# Fitting an antibody to a DUF3990 domain

A lysine sits at the end of a helix in this DUF3990 domain-containing protein from Bacillota, between a pair of glutamates and a tyrosine. It offers a binder both a positive charge and a long hydrocarbon stem. Our binder is an antibody Fv.

Target sequence: MESKIILFHSDEESKCKKFVEEENSLIISENSKDDIWLGKGMYFWDNKGNANWWKVKQESRHKDKRYSIVIVNAVLNSLLDLTDFEVYMKMEELWQEVCKLCNLDSNVPVGKKLNFLYETLNFEEKYDLIKIYGKYNRTPNKGFFKFDYQSMKSEPTLNIKCIYSIRNEKCIVEKEIKEE

Starting design: VH: EVKLHQSGAELVNPGASVKISCKAPGYTFRGLYTEWVKQRPGHGLEWIGEINAKNGKTNYNEKFKDKATFTADTSSNTAYMQLSSLTSDDSAVYYCAKQSFRYWGQGTTVTVSS VL: DIELTQSPSSMYASLGERVTITCKASQDVLRQVNWFQQKPGKSPKTLIYHSWMLNDGVPSRFSGSGSGQDYSLIISSLEFEDMGIYYCLQDLFGRATFGGGTKLELK

Computed backbone of the complex, before any changes:
Amino acid sequence: MESKIILFHSDEESKCKKFVEEENSLIISENSKDDIWLGKGMYFWDNKGNANWWKVKQESRHKDKRYSIVIVNAVLNSLLDLTDFEVYMKMEELWQEVCKLCNLDSNVPVGKKLNFLYETLNFEEKYDLIKIYGKYNRTPNKGFFKFDYQSMKSEPTLNIKCIYSIRNEKCIVEKEIKEE
Amino acid sequence: EVKLHQSGAELVNPGASVKISCKAPGYTFRGLYTEWVKQRPGHGLEWIGEINAKNGKTNYNEKFKDKATFTADTSSNTAYMQLSSLTSDDSAVYYCAKQSFRYWGQGTTVTVSS
Amino acid sequence: DIELTQSPSSMYASLGERVTITCKASQDVLRQVNWFQQKPGKSPKTLIYHSWMLNDGVPSRFSGSGSGQDYSLIISSLEFEDMGIYYCLQDLFGRATFGGGTKLELK
């Protein structure tokens, strides 16, 4: 049974049109800050609200550009789920083994680790997409989650966002631009 | 479910050549290697080599580099292996595989008459 | 080339039994190990890839583990349809080699 998910990508309107209209047209991020995240790949949010939030943020930064949201339906059969504790631990063990065998510095951003695994250990043929939680630190605020969590070590938050990076378009079964 | 379809069995004379095909679904074929494997009755499996259909890059096991030649046709999503100068040692079942051996073809039996 | 040594070469097991098959590599293969099953007269069917990932349509009674040079395939509760020959393979850096196989027969 194939597991599927709907994912959302915010980008410049022209890039979104090209991606939807062409095969093998993933909008690959090659930004240096991707090293801190998931490296190369096309980045997606798991809900429309986060994609809208990102779109508005980008439009305020680049007022001369129009932005759109792409919706994809993706299969999860070949998912590297780094939000799963057991998967995370296996990947940490693998990374330490790789560094020992290849004499590498193990203290590098996760995006560099993933790029290395995809390039050197053929992860492209094993994992089509990667899932992570991103922590977005903000000043503590008032609102729906506000409560005195005094001695609690955990609490509800909006500051954790689910992010996917698609490395192989094979997992995308449907793609379209969100109608306004 | 990925389905790889190989061409049918071959009965050939010594010294001849054969060409085996392996057709994959388009979403599996592009940008990925097709692997080729030999299996003789009572023997283990041997990796022959691989071809990436998108860029034509090939890697051959040294044992087979003078025996096998790989080609690919992206318009038909089909990879090919040609075996040349056939001898009785080449009688075997030949498999294709894709996505790091996650999916296998049904096999092609080659019989070289003695 | 990286050698893979499977143990045992053959075995008998009863229905419902837990079965473990091992594969030892001549060097660290960084978990780039697959396990596949081949029934008589049939093509290979991959069960486990990347040492621990269950392949599409494979029953959950199959699992894989291991690291470094030592890998295992586990069948938690043997079923009649599980009879056949089991192989490991490694494809570290794109050069594949295969274990000698383990024939699993009903006791």

The structures and outcomes we discuss are all computed, so real binding may differ. H: and L: mark the antibody's heavy and light chains, target residues have no prefix, and numbering is sequential along each chain. Every candidate is compared with the template, the best design so far.

## CDR-H3 at the helix end

If we make H:S100D, does binding suffer? No, it is predicted to hold steady, and the template stays. The serine hydrogen-bonds to E125 and to our lysine, K126. Aspartate gives up those bonds, rests against both residues and forms a salt bridge with K126, apparently an even trade.

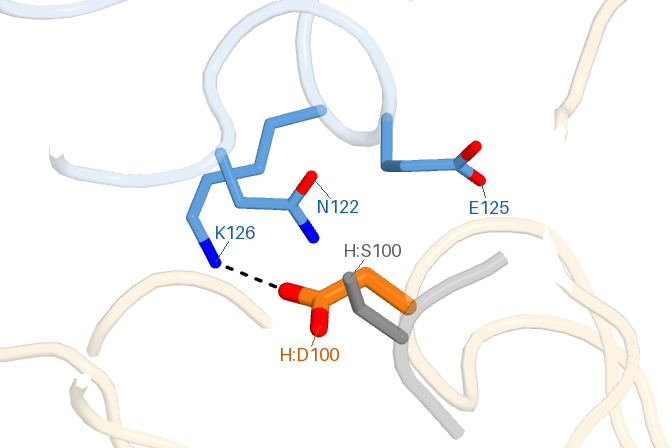
H:S100D beside N122, E125 and K126, with the old side chain gray, the new one orange and target residues blue. These views use one predicted model apiece and draw its polar contacts as dashes; the discussion ignores those that don't recur across predictions.

## CDR-L2 and the adjoining framework

Does L:H50Y reduce affinity? Yes, predicted affinity falls sharply. The histidine nestles against F123, K126 and Y127 and hydrogen-bonds to Y127. With tyrosine, the binder cannot be placed reliably, so we can only infer that the larger ring does not fit.

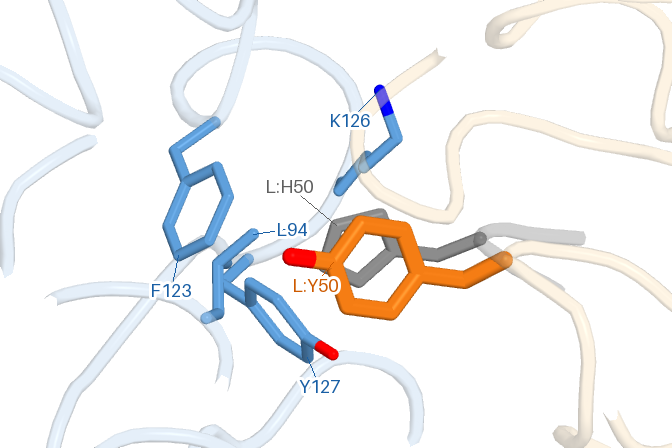
L:H50Y with L94, F123, K126 and Y127.

What should we expect from L:Y49Q, next door in the framework? Binding is expected to diminish greatly. The tyrosine only grazes N77, S78 and K126, yet glutamine leaves no trustworthy model of the complex. Such light contacts do not explain so large a loss.

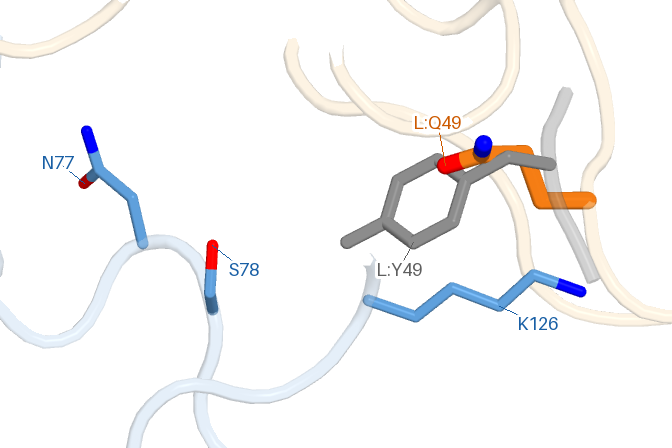
L:Y49Q with N77, S78 and K126.

Does L:Y49H leave affinity intact? No, computed affinity drops. Histidine finds no lasting contact with the target. Nearby, K126 gains a salt bridge to L:D91 but loses its hydrogen bond to H:S100 and its packing with L:H50, while L:M53 leaves Y127. A larger ring at L:49 may help organize these neighbors.

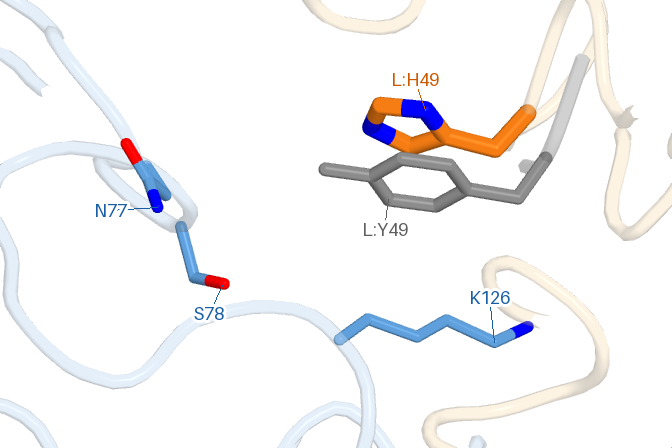
L:Y49H with N77, S78 and K126.

Would you expect L:W52Y to loosen the binder's hold? Yes, the modelled hold is far looser. Both rings lie against K90, so the contacts leave this unexplained, though tryptophan's broader face may cover the lysine better. Our template is still the starting design.

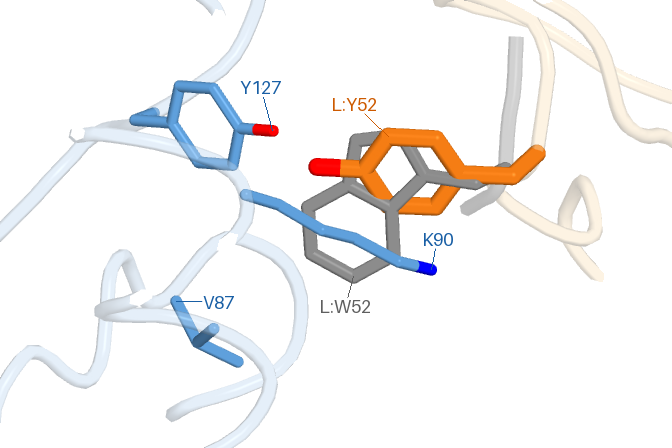
L:W52Y with V87, K90 and Y127.

## The heavy-chain loops around E125 and K170

If we make H:L32W in CDR-H1, does binding suffer? No, it is predicted to improve, and this candidate becomes the template. Leucine leans on E125, whereas tryptophan reaches K170 and makes a backbone hydrogen bond with E125. H:R30 gains a salt bridge to D128 and contact with C171, and H:Y33 settles against E125. A better-seated loop seems to outweigh the loss of the H:S100 backbone bond to E125 and the L:M53 contact with Y127.

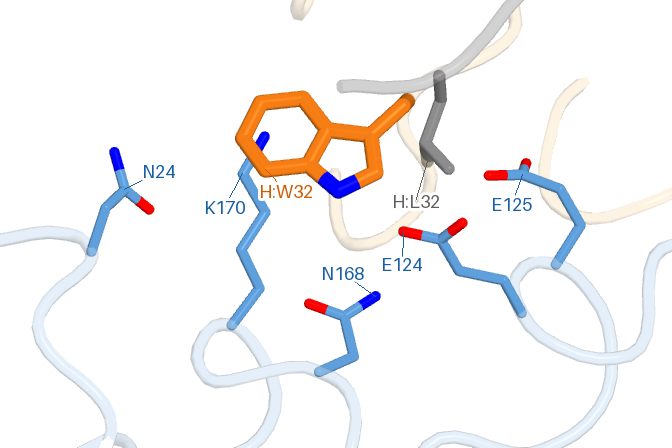
H:L32W with E124, E125, N168 and K170.

Does H:S100W reduce affinity? Yes, the prediction is a steep fall. In this template the serine hydrogen-bonds to K126, and with tryptophan no dependable bound arrangement emerges. There is probably too little room for so bulky a ring.

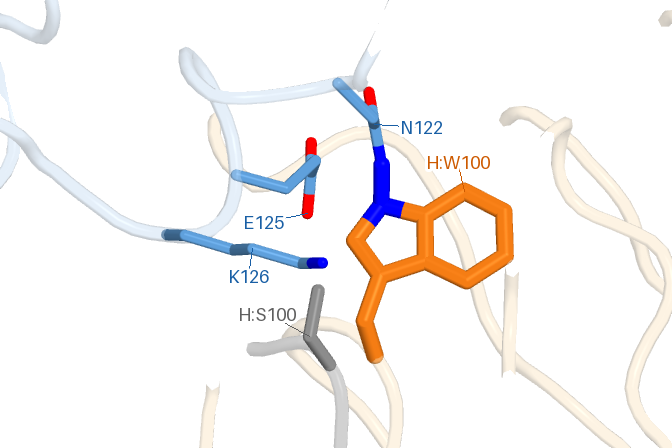
H:S100W with N122, E125 and K126.

What is the likely effect of H:Y27T, back in CDR-H1? Essentially none is expected, and we keep the template. The tyrosine now lies against E2 and V173, while threonine merely brushes K170. That packing appears dispensable.

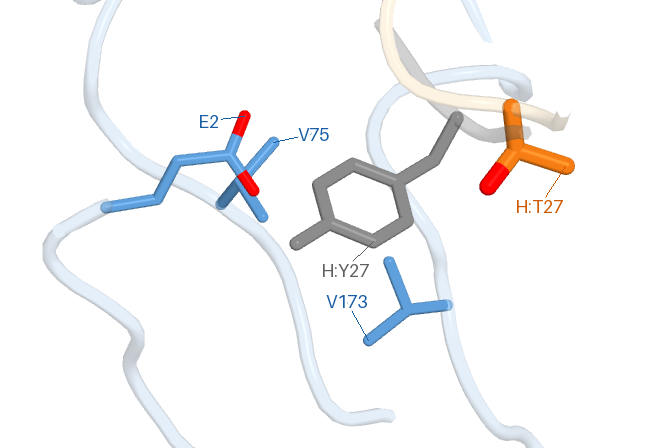
H:Y27T with E2, V75 and V173.

Does affinity survive H:G31S+H:Y33D intact? No, it is predicted to drop. Like glycine, serine hardly meets the target. Aspartate keeps the backbone hydrogen bond to E125 but replaces the ring's packing with a negative charge beside that glutamate. Despite new contacts elsewhere, H:R30 loses D128 and C171, and H:W32 loses its backbone bond to E125. Repulsion is a plausible cause, but we cannot separate the two mutations.

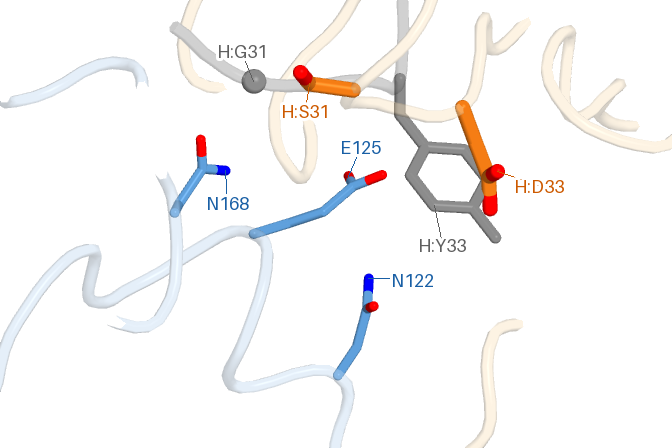
H:G31S+H:Y33D with N122, E125 and N168.

## Along the target's helices

Would L:Y49W loosen the hold? No, the modelled hold tightens, and the mutation joins the template. The tyrosine by now rests on Y127, and tryptophan spans both K126 and Y127. A broad aromatic face likely suits the lysine stem and the ring beside it, which also fits the poorer results with glutamine and histidine.

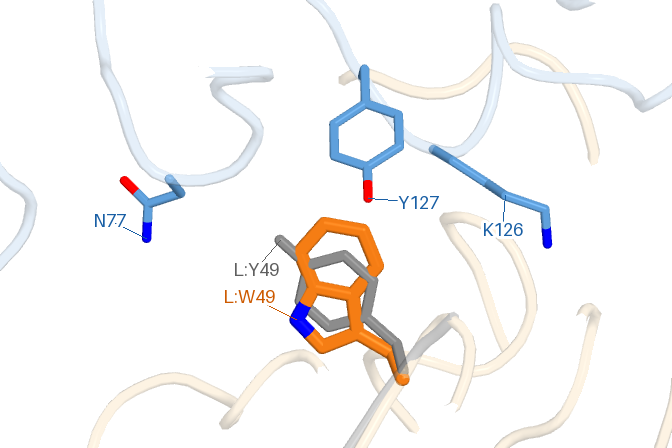
L:Y49W with N77, K126 and Y127.

If we make H:Y33K+L:R31F, in CDR-H1 and CDR-L1, does binding suffer? No, predicted binding improves, and both mutations enter the template. H:K33 keeps the packing and backbone bond with E125 and adds a hydrogen bond to N122. L:F31 lies against E93 and L94, giving up arginine's salt bridges to E93 and E97 but also removing a positive charge near K90.

Elsewhere, E124 gains contact with H:W32 and a salt bridge to H:K54, and H:S100 bonds to N122, while hydrogen bonds from H:R30 to N168 and H:Q99 to S78 disappear. Lysine plausibly suits its acidic surroundings, and phenylalanine the nonpolar L94, but neither can take the credit alone.

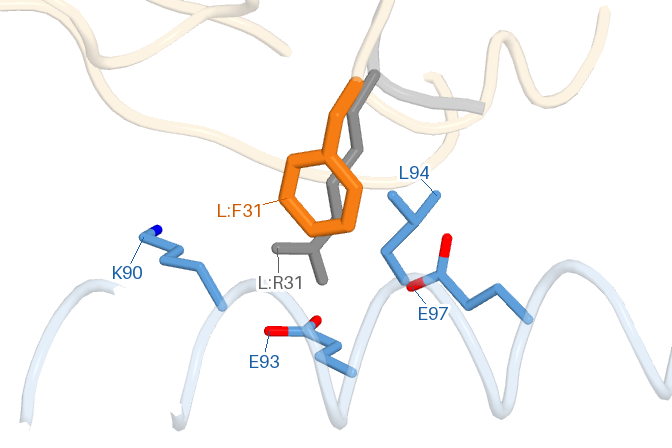
L:R31F with K90, E93, L94 and E97.

## CDR-L1 and CDR-L3 near L121

Does L:L30M lower affinity? No, computed affinity stays about level, and the template keeps leucine. That leucine touches E97, V98, L101 and L121, while methionine retains V98 and L101. L:D56 also comes near the like-charged E2. This largely greasy patch seems to accept either hydrophobic side chain.

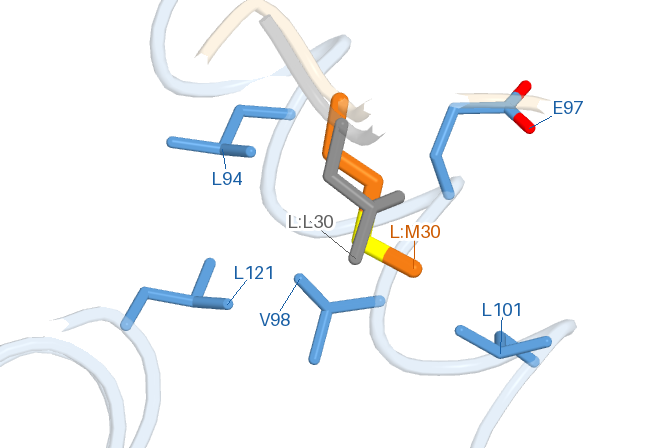
L:L30M with E97, V98, L101 and L121.

What do you expect of L:F93S in CDR-L3? It is predicted to make little difference, so the template stands. Phenylalanine leans on L121, serine has no steady partner, and L:D28 picks up contact with L101. Either the ring contributes little or the new contact compensates.

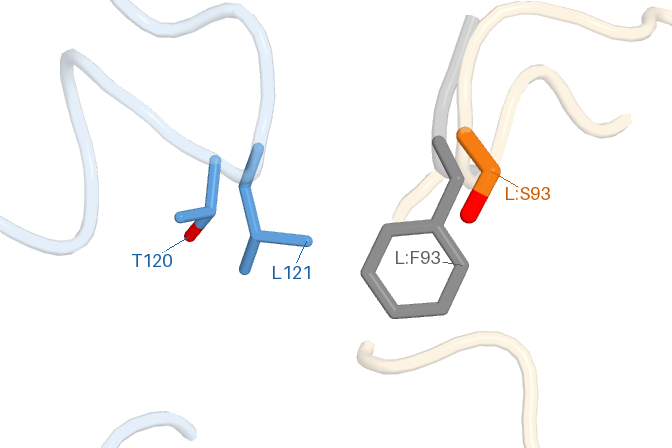
L:F93S with T120 and L121.

Does L:F93Y leave affinity intact? Yes, predicted affinity is preserved, and again the template stands. Tyrosine also lets go of L121 as L:D28 meets L101, and some heavy-chain hydrogen bonds rearrange. With small and large replacements both tolerated, L:93 looks permissive.

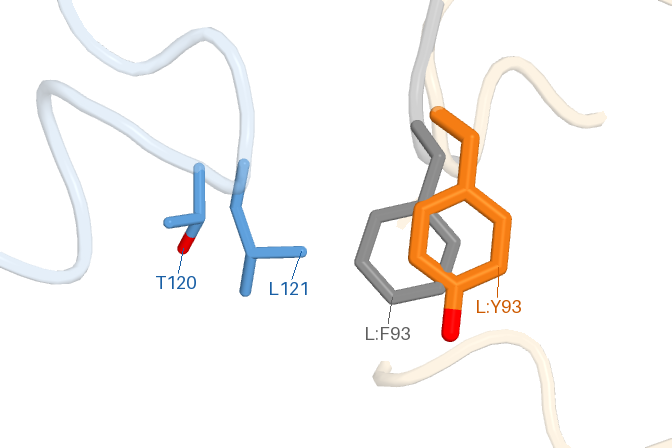
L:F93Y with T120 and L121.

## CDR-H3 and the edge of CDR-H1

Would you expect H:S100Y to loosen the hold? Yes, it is predicted to loosen. Tyrosine keeps serine's hydrogen bond to N122 and its contact with K126, and adds packing against N122 and E125. However, H:W32 parts from E124 and L:H50 from K126. The ring may crowd its neighbors, consistent with tryptophan faring badly here and the compact aspartate being tolerated.

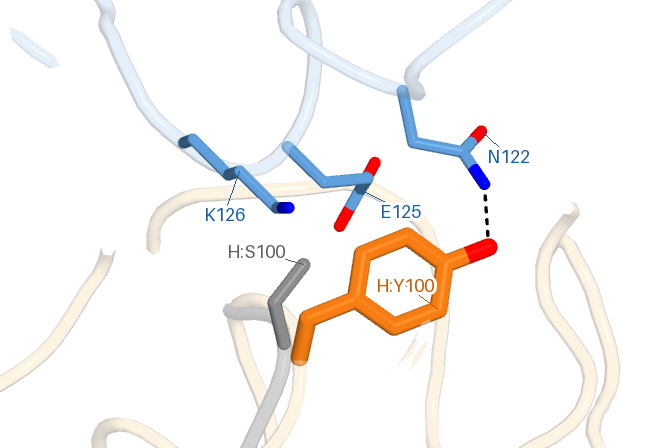
H:S100Y with N122, E125 and K126.

If we make H:Y27W, does binding suffer? No, modelled binding holds steady, and the mutation is not kept. Tyrosine touches V173, and tryptophan extends to V75 as well. H:R30 gains a backbone bond with N168 while H:G31 loses its own with K170. As with threonine, side-chain size seems to matter little here.

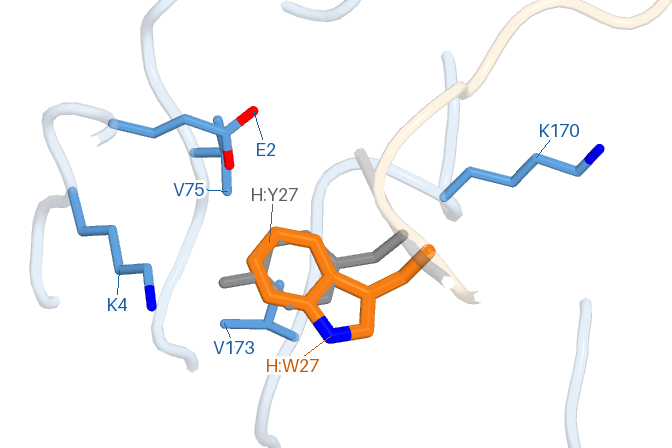
H:Y27W with V75, K170 and V173.

## The whole interface

The best design carries H:L32W+H:Y33K+L:R31F+L:Y49W. It is predicted to bind far better than the start, with a confidently modelled interface.

Final design: VH: EVKLHQSGAELVNPGASVKISCKAPGYTFRGWKTEWVKQRPGHGLEWIGEINAKNGKTNYNEKFKDKATFTADTSSNTAYMQLSSLTSDDSAVYYCAKQSFRYWGQGTTVTVSS VL: DIELTQSPSSMYASLGERVTITCKASQDVLFQVNWFQQKPGKSPKTLIWHSWMLNDGVPSRFSGSGSGQDYSLIISSLEFEDMGIYYCLQDLFGRATFGGGTKLELK

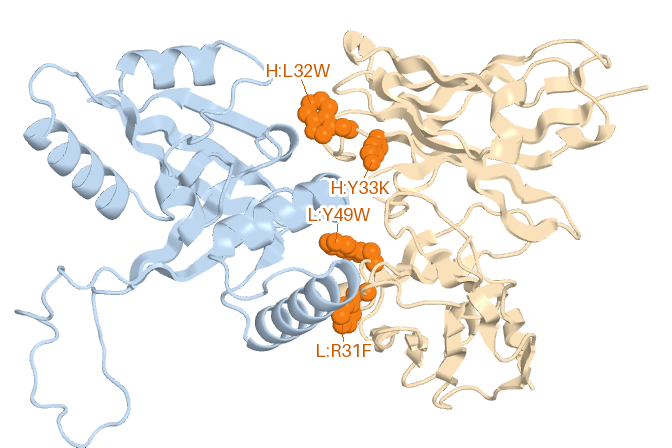
The final complex, with the target pale blue, the binder pale orange and side chains that differ from the start as orange spheres.

So what does this target want? Around K126 and Y127, the predictions favor a broad tryptophan at L:49 beside a hydrogen-bonding histidine at L:50, with another tryptophan at L:52 against K90. Around E125 and K170, they favor tryptophan at H:32 and a compact polar residue at H:100. Lysine at H:33 and phenylalanine at L:31 are favored as a pair. H:27 and L:93 tolerate varied side chains, and L:30 accepts leucine or methionine.

The predictions argue against bulky rings at H:100, tyrosine at L:50 or L:52, and smaller polar residues at L:49. An acid at H:33, next to E125, is also suspect, although it appears only alongside another mutation.